The surface covered by the binder is largely helical, a mixture of hydrophobic and polar side chains bordered by loops. It belongs to an Enterobacteriaceae Zn-dependent protease with TPR repeats, of which the sequence may represent a single domain.

Target: MGSNNYDLARKTLQPLLSADPQNAWYLDLATDIDLGQKKTADAINRLKNAREIRTNPVLQLNLANAYLQGGQAAEAAQILNRYTFSYKDDSNGWDSAGAG

The starting design is an antibody Fv: VH: EVQLLESGGGLVQPGGSLRLSCAASGFTFSLYGMSWVRQAPGKGLEWVSAIIALGIPTYYADSVKGRFTISRDNSKNTLYLQMNSLRAEDTAVYYCAKGRSSFFGLDFWGQGTLVTVSS VL: DIQMTQSPSSLSASVGDRVTITCRASQSIIIPLNWYQQKPGKAPKLLIYAAVILQSGVPSRFSGSGSGTDFTLTISSLQPEDFATYYCQQVRDYPWTFGQGTKVEIK

Predicted complex (target, then binder):
Amino acid sequence: MGSNNYDLARKTLQPLLSADPQNAWYLDLATDIDLGQKKTADAINRLKNAREIRTNPVLQLNLANAYLQGGQAAEAAQILNRYTFSYKDDSNGWDSAGAG
Amino acid sequence: EVQLLESGGGLVQPGGSLRLSCAASGFTFSLYGMSWVRQAPGKGLEWVSAIIALGIPTYYADSVKGRFTISRDNSKNTLYLQMNSLRAEDTAVYYCAKGRSSFFGLDFWGQGTLVTVSS
Amino acid sequence: DIQMTQSPSSLSASVGDRVTITCRASQSIIIPLNWYQQKPGKAPKLLIYAAVILQSGVPSRFSGSGSGTDFTLTISSLQPEDFATYYCQQVRDYPWTFGQGTKVEIK
Repeated sequence: MGSNNYDLARKTLQPLLSADPQNAWYLDLATDIDLGQKKTADAINRLKNAREIRTNPVLQLNLANAYLQGGQAAEAAQILNRYTFSYKDDSNGWDSAGAG
Repeated sequence: EVQLLESGGGLVQPGGSLRLSCAASGFTFSLYGMSWVRQAPGKGLEWVSAIIALGIPTYYADSVKGRFTISRDNSKNTLYLQMNSLRAEDTAVYYCAKGRSSFFGLDFWGQGTLVTVSS
Repeated sequence: DIQMTQSPSSLSASVGDRVTITCRASQSIIIPLNWYQQKPGKAPKLLIYAAVILQSGVPSRFSGSGSGTDFTLTISSLQPEDFATYYCQQVRDYPWTFGQGTKVEIK
């Protein structure tokens, strides 16, 4: 029954996502549900097809996480390199991947 | 497993500054949003600030906006809170907390560090 | 700002009782609502996120329900270790806000 919390969450989410299919909050939750249920391919496919995937960093990081959990480390790294190094902070510590 | 360890709290006079640090381990730090949440003695929880995994955007409670700055160094797995122009009402235990994502649930919390602002 | 109002502020109950805590948002938040447990001197623990999803490692006697403005945390059979203060939190809009807390005392 504890694992069925994901099924209840998906049932609650389904009409919301149907009404607003590009909503970043709904897509973020859908990803969490899919990954919790080990449905990494479903998460990857949904995120790759999201209209805002290229412009919304939350969706990009969700896709990177889905790639990592699916064993696709190279694809995750390409995303993380594009986003992790697009912003500087006050420290001199750039990420070891190097791209800005 | 997941560990968050706050440091940098202490006693400071009104108008002073402190910088809090939170050392993270046991997870891929760069994937997750982070928050600072505070709790005044005997009071409830108050969200202070959040930062998404990229380090921008940053967000603040109105009570601290303009005085506090959240930042992160993903290469050092460290979250920071720079607190300037401190006031007596900023006295609290400050918790570092990890998000499950940018939007949902603070699933791991540090032990907190006490900041006391007193003459 | 979205204000969160918890009810009751405190309650006393016996081990084995069904306990219900409510949280009302000042405007619709639909789904981004979390519940936390905090014991004296300890950091909060996440119990429920997205109103209904049980966090890993949390006992199945805890459940969440609701959407929109009215949300409920239920403990189906109260245990001695459930003596704590419980907080809801909305994460729909910044600033994120917590309810004022509900203290649960064991008779």

All structures and outcomes here are computed predictions, and none is an experimental measurement. Binder residues are prefixed VH or VL and numbered sequentially along each chain; unprefixed residues belong to the target. Each mutant is built from, and compared with, the best design so far, called the incumbent.

## Mutant 1

VH R100Y, VL Y49N and VL R92Y remove two positive charges and a framework aromatic ring. The starting design has no dependable pose, so the original contacts are unknown. The mutant ranks lower. Its placement is equally uncertain, and no edit can be singled out.

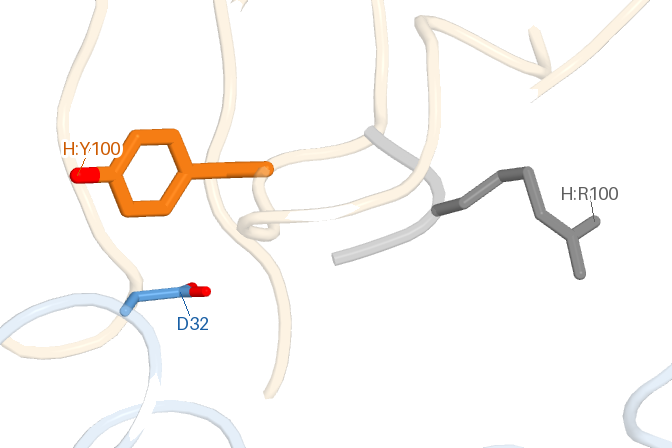
VH R100Y is shown with target D32, the old binder overlaid on the new pose; close-ups show old side chains in gray, new ones in orange and target residues in blue. The close-ups each come from a single predicted structure, whose polar contacts are dashed; the text follows the consensus of the predictions, so the two can differ.

## Mutant 2

VH I52L rearranges a hydrophobic side chain in CDR-H2, while VH R100T shortens and neutralizes one in CDR-H3. Neither has known partners. Predicted affinity is lower, and without a reliable pose, contacts offer no explanation.

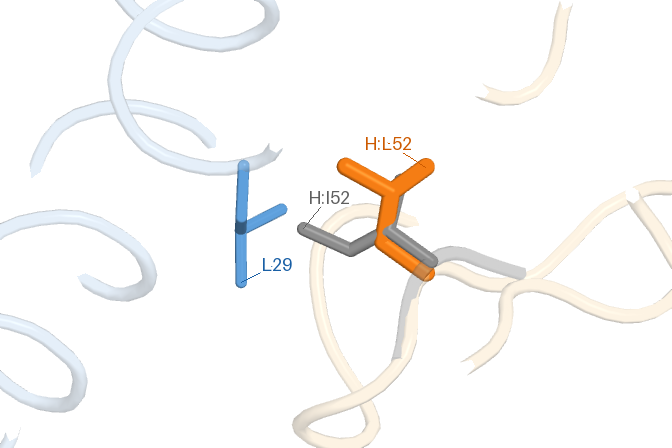
VH I52L is shown with target L29, the old binder overlaid on the new pose.

## Mutant 3

VH R100F alone exchanges the still unplaced arginine for an aromatic ring. The edit is predicted to be harmful. The pose remains unresolved, but this isolated change suggests that arginine supplies something phenylalanine cannot, perhaps its charge.

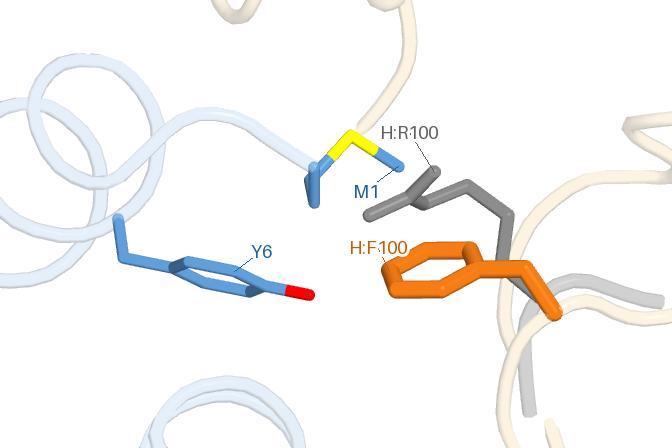
VH R100F is shown with target M1 and Y6, the old binder overlaid on the new pose.

## Mutant 4

VL L54E in CDR-L2 and VL D93E in CDR-L3 put glutamate at two positions with no established contacts. The pair is predicted to be harmless, ranking about level with the start, which remains the incumbent. No clear pose emerges.

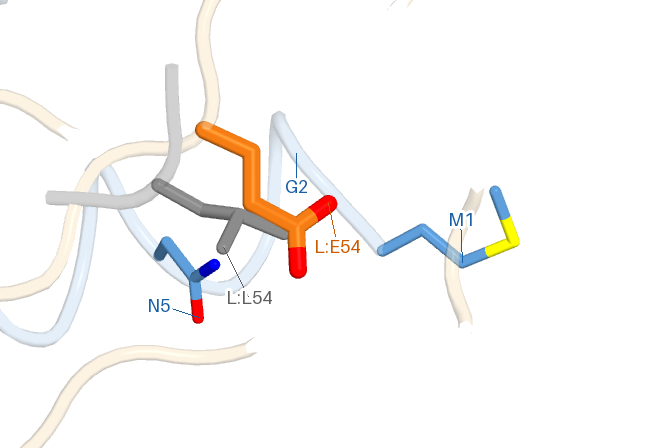
VL L54E is shown with target M1, G2 and N5.

## Mutant 5

VH L54N and VH I56F replace two aliphatic CDR-H2 residues, whose partners are unknown, with an amide and a ring. The mutant ranks higher and becomes the incumbent. A credible pose now appears, with VH N54 against Y83 and VH F56 against Y87. These tyrosines may anchor the loop, although the two edits share the credit.

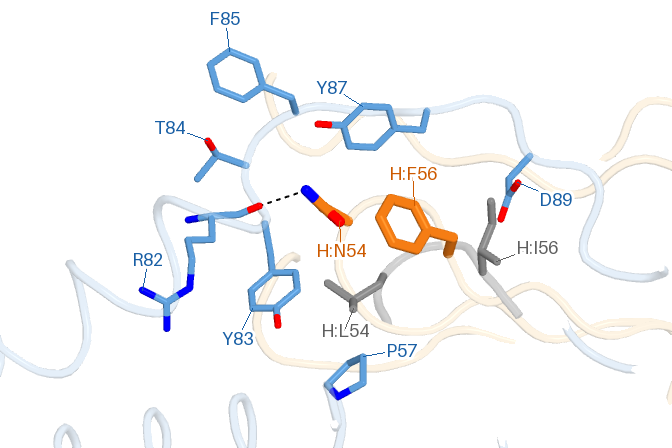
VH L54N and VH I56F are shown with target residues including P57, Y83 and Y87.

## Mutant 6

VH R100P removes an arginine that forms a salt bridge with D32, and VH S102L enlarges a serine that grazes D28. Predicted affinity is much lower. The model can no longer place the binder reliably. Loss of the charge pair is a plausible cause, consistent with every earlier replacement of VH R100, but proline's rigidity or leucine's bulk could also disturb CDR-H3.

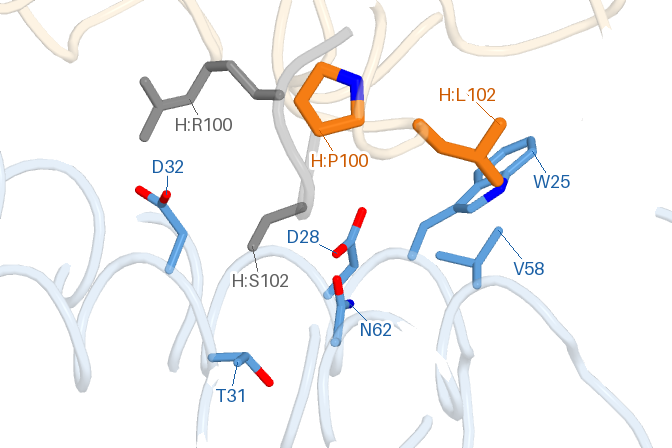
VH R100P and VH S102L, overlaid on the incumbent's pose, are shown with target residues including D28, D32 and V58.

## Mutant 7

VH F56G deletes the ring that rests on Y87, while VH S101R lengthens a serine in slight contact with D28. This combination ranks lower. Its pose is uncertain, and lost packing, a more flexible CDR-H2 or crowding by arginine might each contribute.

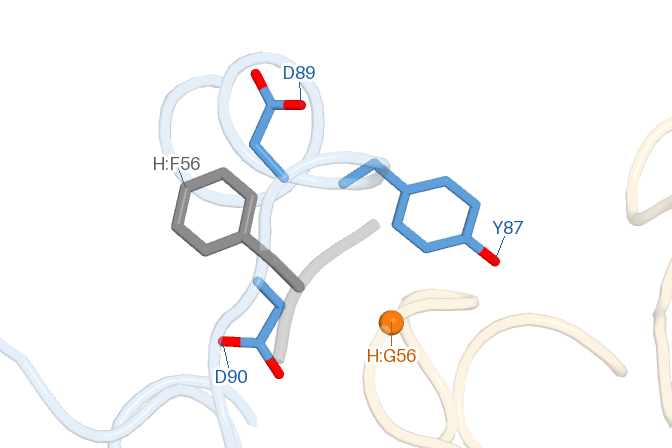
VH F56G is shown with target Y87, D89 and D90.

## Mutant 8

VH A53G removes a methyl group lying against L61. It comes with VH L106F, at a position without steady target contact, and VL L54D, where leucine brushes N5. Together they are predicted to be helpful, and all three are carried forward. VH G53 only skims L61 and Y83, VH F106 makes no persistent contact, and VL D54 still brushes N5. These contacts leave the gain unexplained.

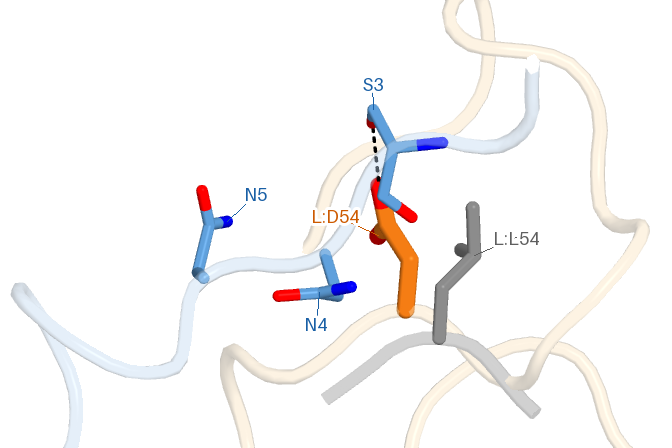
VL L54D is shown with target S3, N4 and N5.

## Mutant 9

VH F104L substitutes a smaller, branched side chain for the CDR-H3 ring lying against D28 and L29. Predicted affinity is much higher, making this the new incumbent. The leucine nestles among W25, L29 and D32. Elsewhere, VL V52 gains contact with N5, and VL D54 hydrogen-bonds to the S3 backbone. Leucine probably fits this patch better while remaining hydrophobic, allowing VL to settle against the target's N-terminus.

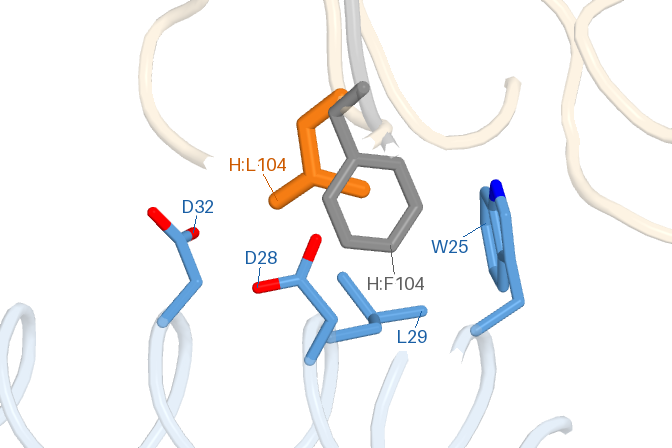
VH F104L is shown with target W25, D28, L29 and D32.

## Mutant 10

VL P32Q replaces a proline resting on W25. VL D54L replaces an aspartate that lies along G2, S3 and N4 and hydrogen-bonds to the backbone of the latter two. The ranking is essentially unchanged, so the incumbent stands. VL Q32 still meets W25, VL L54 keeps its packing and main-chain bond with N4, and VL I31 gains L16. The bonds to S3 appear dispensable, or their loss is offset.

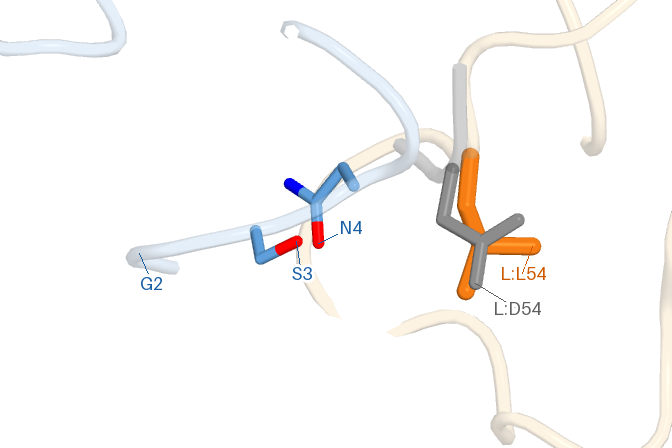
VL D54L is shown with target G2, S3 and N4.

## Mutant 11

VH P57V alters a proline with no lasting target contact, and VL I53D puts a charge in place of an isoleucine seated against Y6 and A9. The mutant ranks far lower. No trustworthy pose remains. Burying a carboxylate against those side chains would probably be costly, though the proline may also help shape CDR-H2.

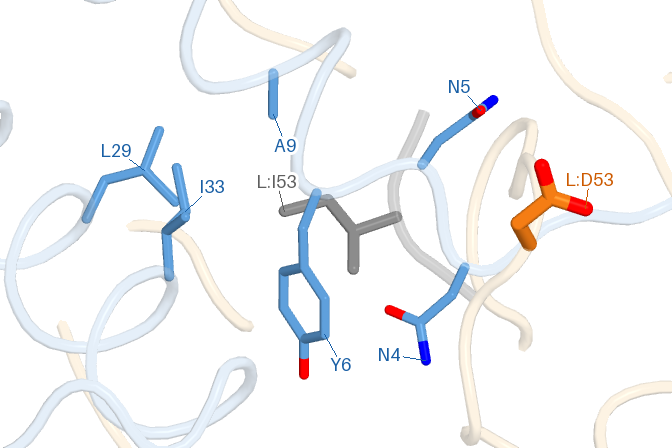
VL I53D, overlaid on the incumbent's pose, is shown with target residues including Y6, A9, L29 and I33.

## Mutant 12

VH F56I changes a ring that now only grazes P57, VH S102D a serine against V58, and VL I31Y an isoleucine against T12 and W25. The set is predicted to be very harmful. VH I56 has no steady partner, and VH D102 lightly contacts D28, V58 and L61. VL Y31 keeps both partners and adds a hydrogen bond to T12, but VL V52 loses L8 and A9. Repulsion from D28 and displacement of VL by the tyrosine are both possible causes.

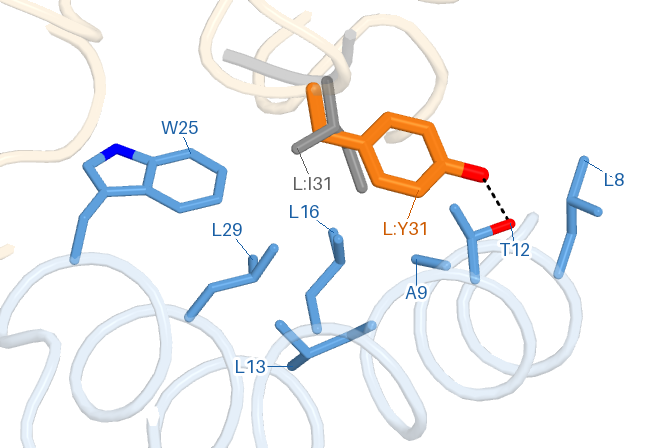
VL I31Y is shown with target residues including L8, A9, T12 and W25.

## Mutant 13

VH F56Y adds a hydroxyl to the ring at the edge of P57. The edit is predicted to be harmless but brings no clear gain, and is not retained. Tyrosine makes the same marginal contact, while VH S75 loses its main-chain bond with T84. This peripheral position seems to accept either ring.

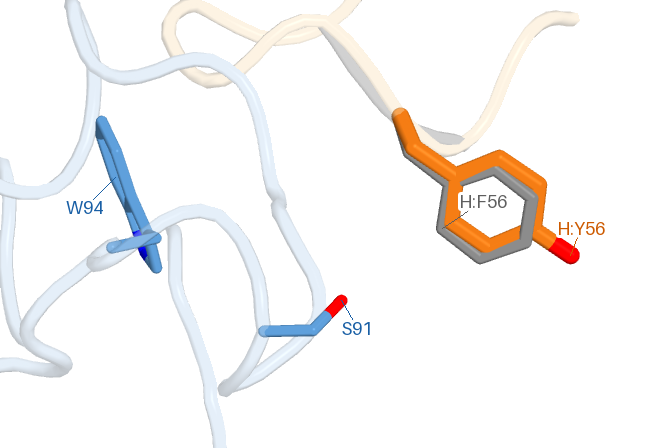
VH F56Y is shown with target S91 and W94.

## Mutant 14

VH L31I alters a leucine against A64, N65 and L80, and VH S101R replaces a hydrogen-bond partner of D28. VH F103L shrinks a ring touching A24, W25, D28 and V58. Predicted affinity is lower. The pose shifts: VH R101 forms a salt bridge with D32 and CDR-H3 gains backbone hydrogen bonds, but VH I31 loses A64 and VH L103 loses its packing against D28. The VL V52 contact with N5 and a VL D54 bond to S3 also disappear. The new polar contacts apparently cannot compensate for the altered fit.

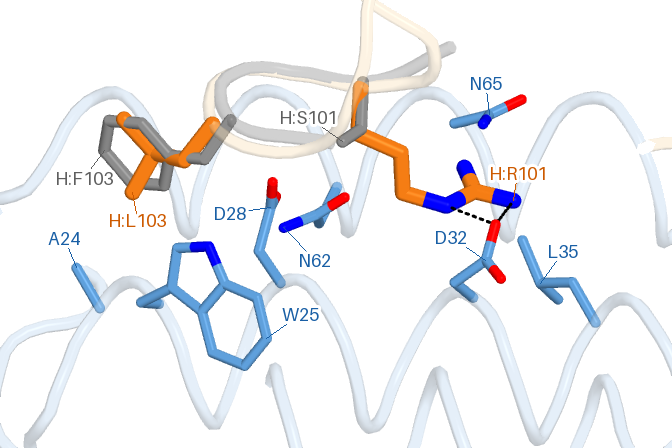
VH F103L and VH S101R are shown with target residues including A24, W25, D28 and D32.

## Mutant 15

VL Y49A truncates a framework tyrosine that both lies against D32 and hydrogen-bonds to it. The mutant ranks lower. Alanine makes no steady target contact; VH R100 gains a hydrogen bond to Y6, while VH N74 loses its packing with Y83. As the only edit, it suggests that the tyrosine's engagement of D32 matters, without separating ring from hydroxyl.

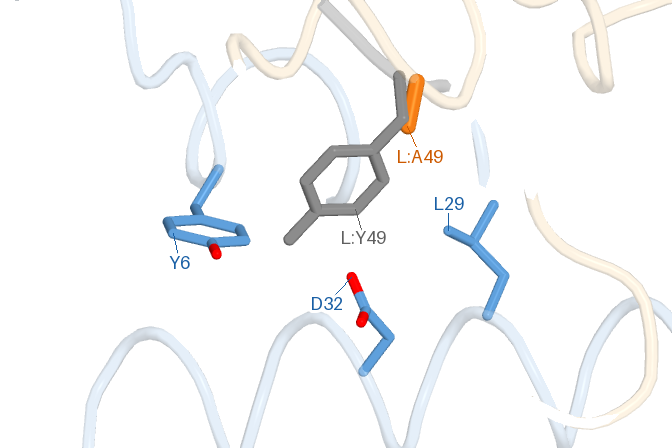
VL Y49A is shown with target Y6, L29 and D32.

## Mutant 16

VH G53S adds a side chain where glycine skims L61, and VH L104D makes the residue among W25, L29 and D32 acidic. Predicted affinity is far lower, and the pose becomes indeterminate. Aspartate probably sacrifices hydrophobic contact while repelling D32, although the serine may contribute too.

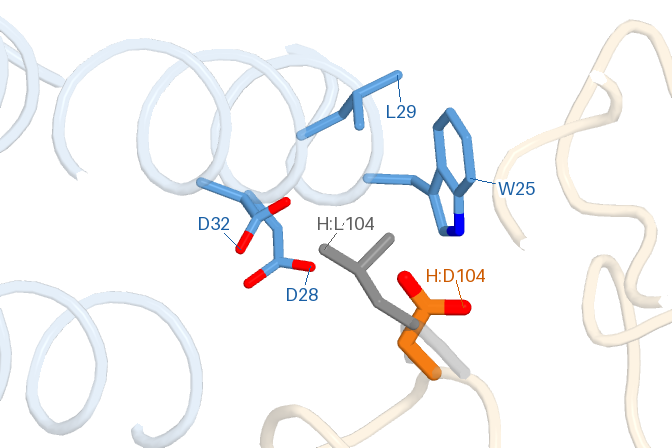
VH L104D is shown with target W25, D28, L29 and D32.

## Mutant 17

VH S30V changes a serine loosely contacting L61, L80 and Y83. VH L31M replaces the leucine against A64, N65 and L80, and VL I53W the isoleucine against Y6 and A9. The combination is predicted to be harmful. In a shifted pose, VH V30 presses against L80 and Y83, VH M31 loses A64, and VL W53 trades Y6 for L29 and I33. VH N54 exchanges P57 for hydrogen bonds with S86, and framework contacts with Y83 and T84 are lost. The added bulk may push the binder out of register.

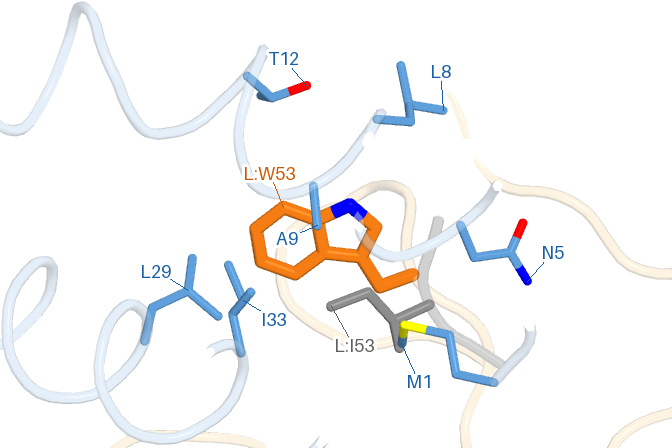
VL I53W is shown with target residues including A9, L29 and I33.

## Mutant 18

VH G53R puts a long, positive side chain at the glycine beside L61, while VH S101E replaces the serine hydrogen-bonded to D28. The mutant ranks much lower and cannot be placed with confidence. Arginine may lack room, and glutamate may repel D28; their effects cannot be separated.

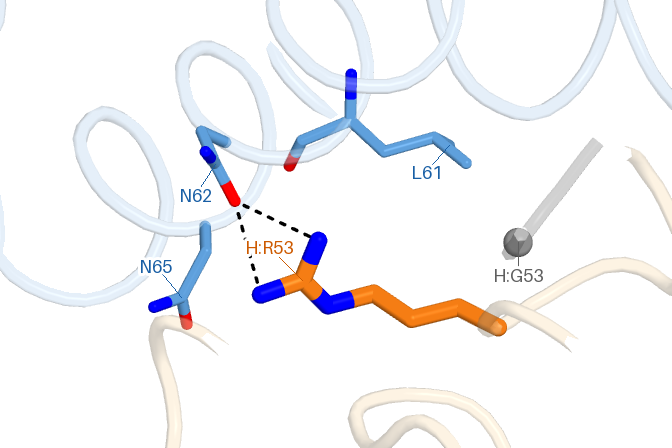
VH G53R is shown with target L61, N62 and N65.

## The resulting interface

Mutant 9 is the best design overall, ranking far higher than the start and having a confidently predicted interface. It carries VH A53G, L54N, I56F, F104L and L106F, together with VL L54D.

Its sequence is: VH: EVQLLESGGGLVQPGGSLRLSCAASGFTFSLYGMSWVRQAPGKGLEWVSAIIGNGFPTYYADSVKGRFTISRDNSKNTLYLQMNSLRAEDTAVYYCAKGRSSFLGFDFWGQGTLVTVSS VL: DIQMTQSPSSLSASVGDRVTITCRASQSIIIPLNWYQQKPGKAPKLLIYAAVIDQSGVPSRFSGSGSGTDFTLTISSLQPEDFATYYCQQVRDYPWTFGQGTKVEIK

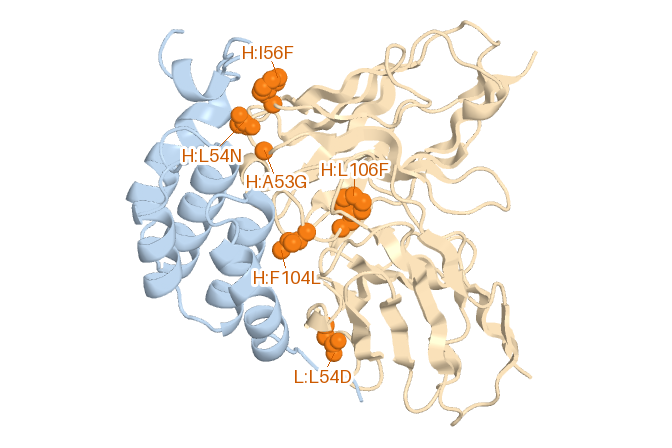
The whole final complex is shown with the target in pale blue, the binder in pale orange and side chains that differ from the start as orange spheres.

The predictions favor a binder that covers W25 and L29 with hydrophobic groups while offering polar partners to D28 and D32. The clearest preferences, each supported by a single edit, are leucine over phenylalanine at VH 104, tyrosine over alanine at VL 49, and arginine over phenylalanine at VH 100. All three preferred residues meet D32. Serines at VH 101 and 102 and phenylalanine at VH 103 complete this center, engaging D28, V58 and W25.

On the flanks, the modelled interface uses aliphatic side chains: VH L31 against A64 and L80, VL I31 against T12 and W25, and VL V52 and I53 around A9. VH N54 and framework VH N74 cover Y83, with glycine at VH 53 beside L61. Support for these choices comes from contacts and combined edits, and is less certain. VH 56 accepts either phenylalanine or tyrosine, and VL 32 and 54 appear tolerant.

The predictions weigh against removing the partners of D32, placing acidic residues at VH 101, 102 or 104 or VL 53, and adding bulk at VH 53 or VL 31 or 53, although the acidic and bulky replacements all came with other edits. They favor preserving the fit of the whole interface over adding an individual hydrogen bond or salt bridge.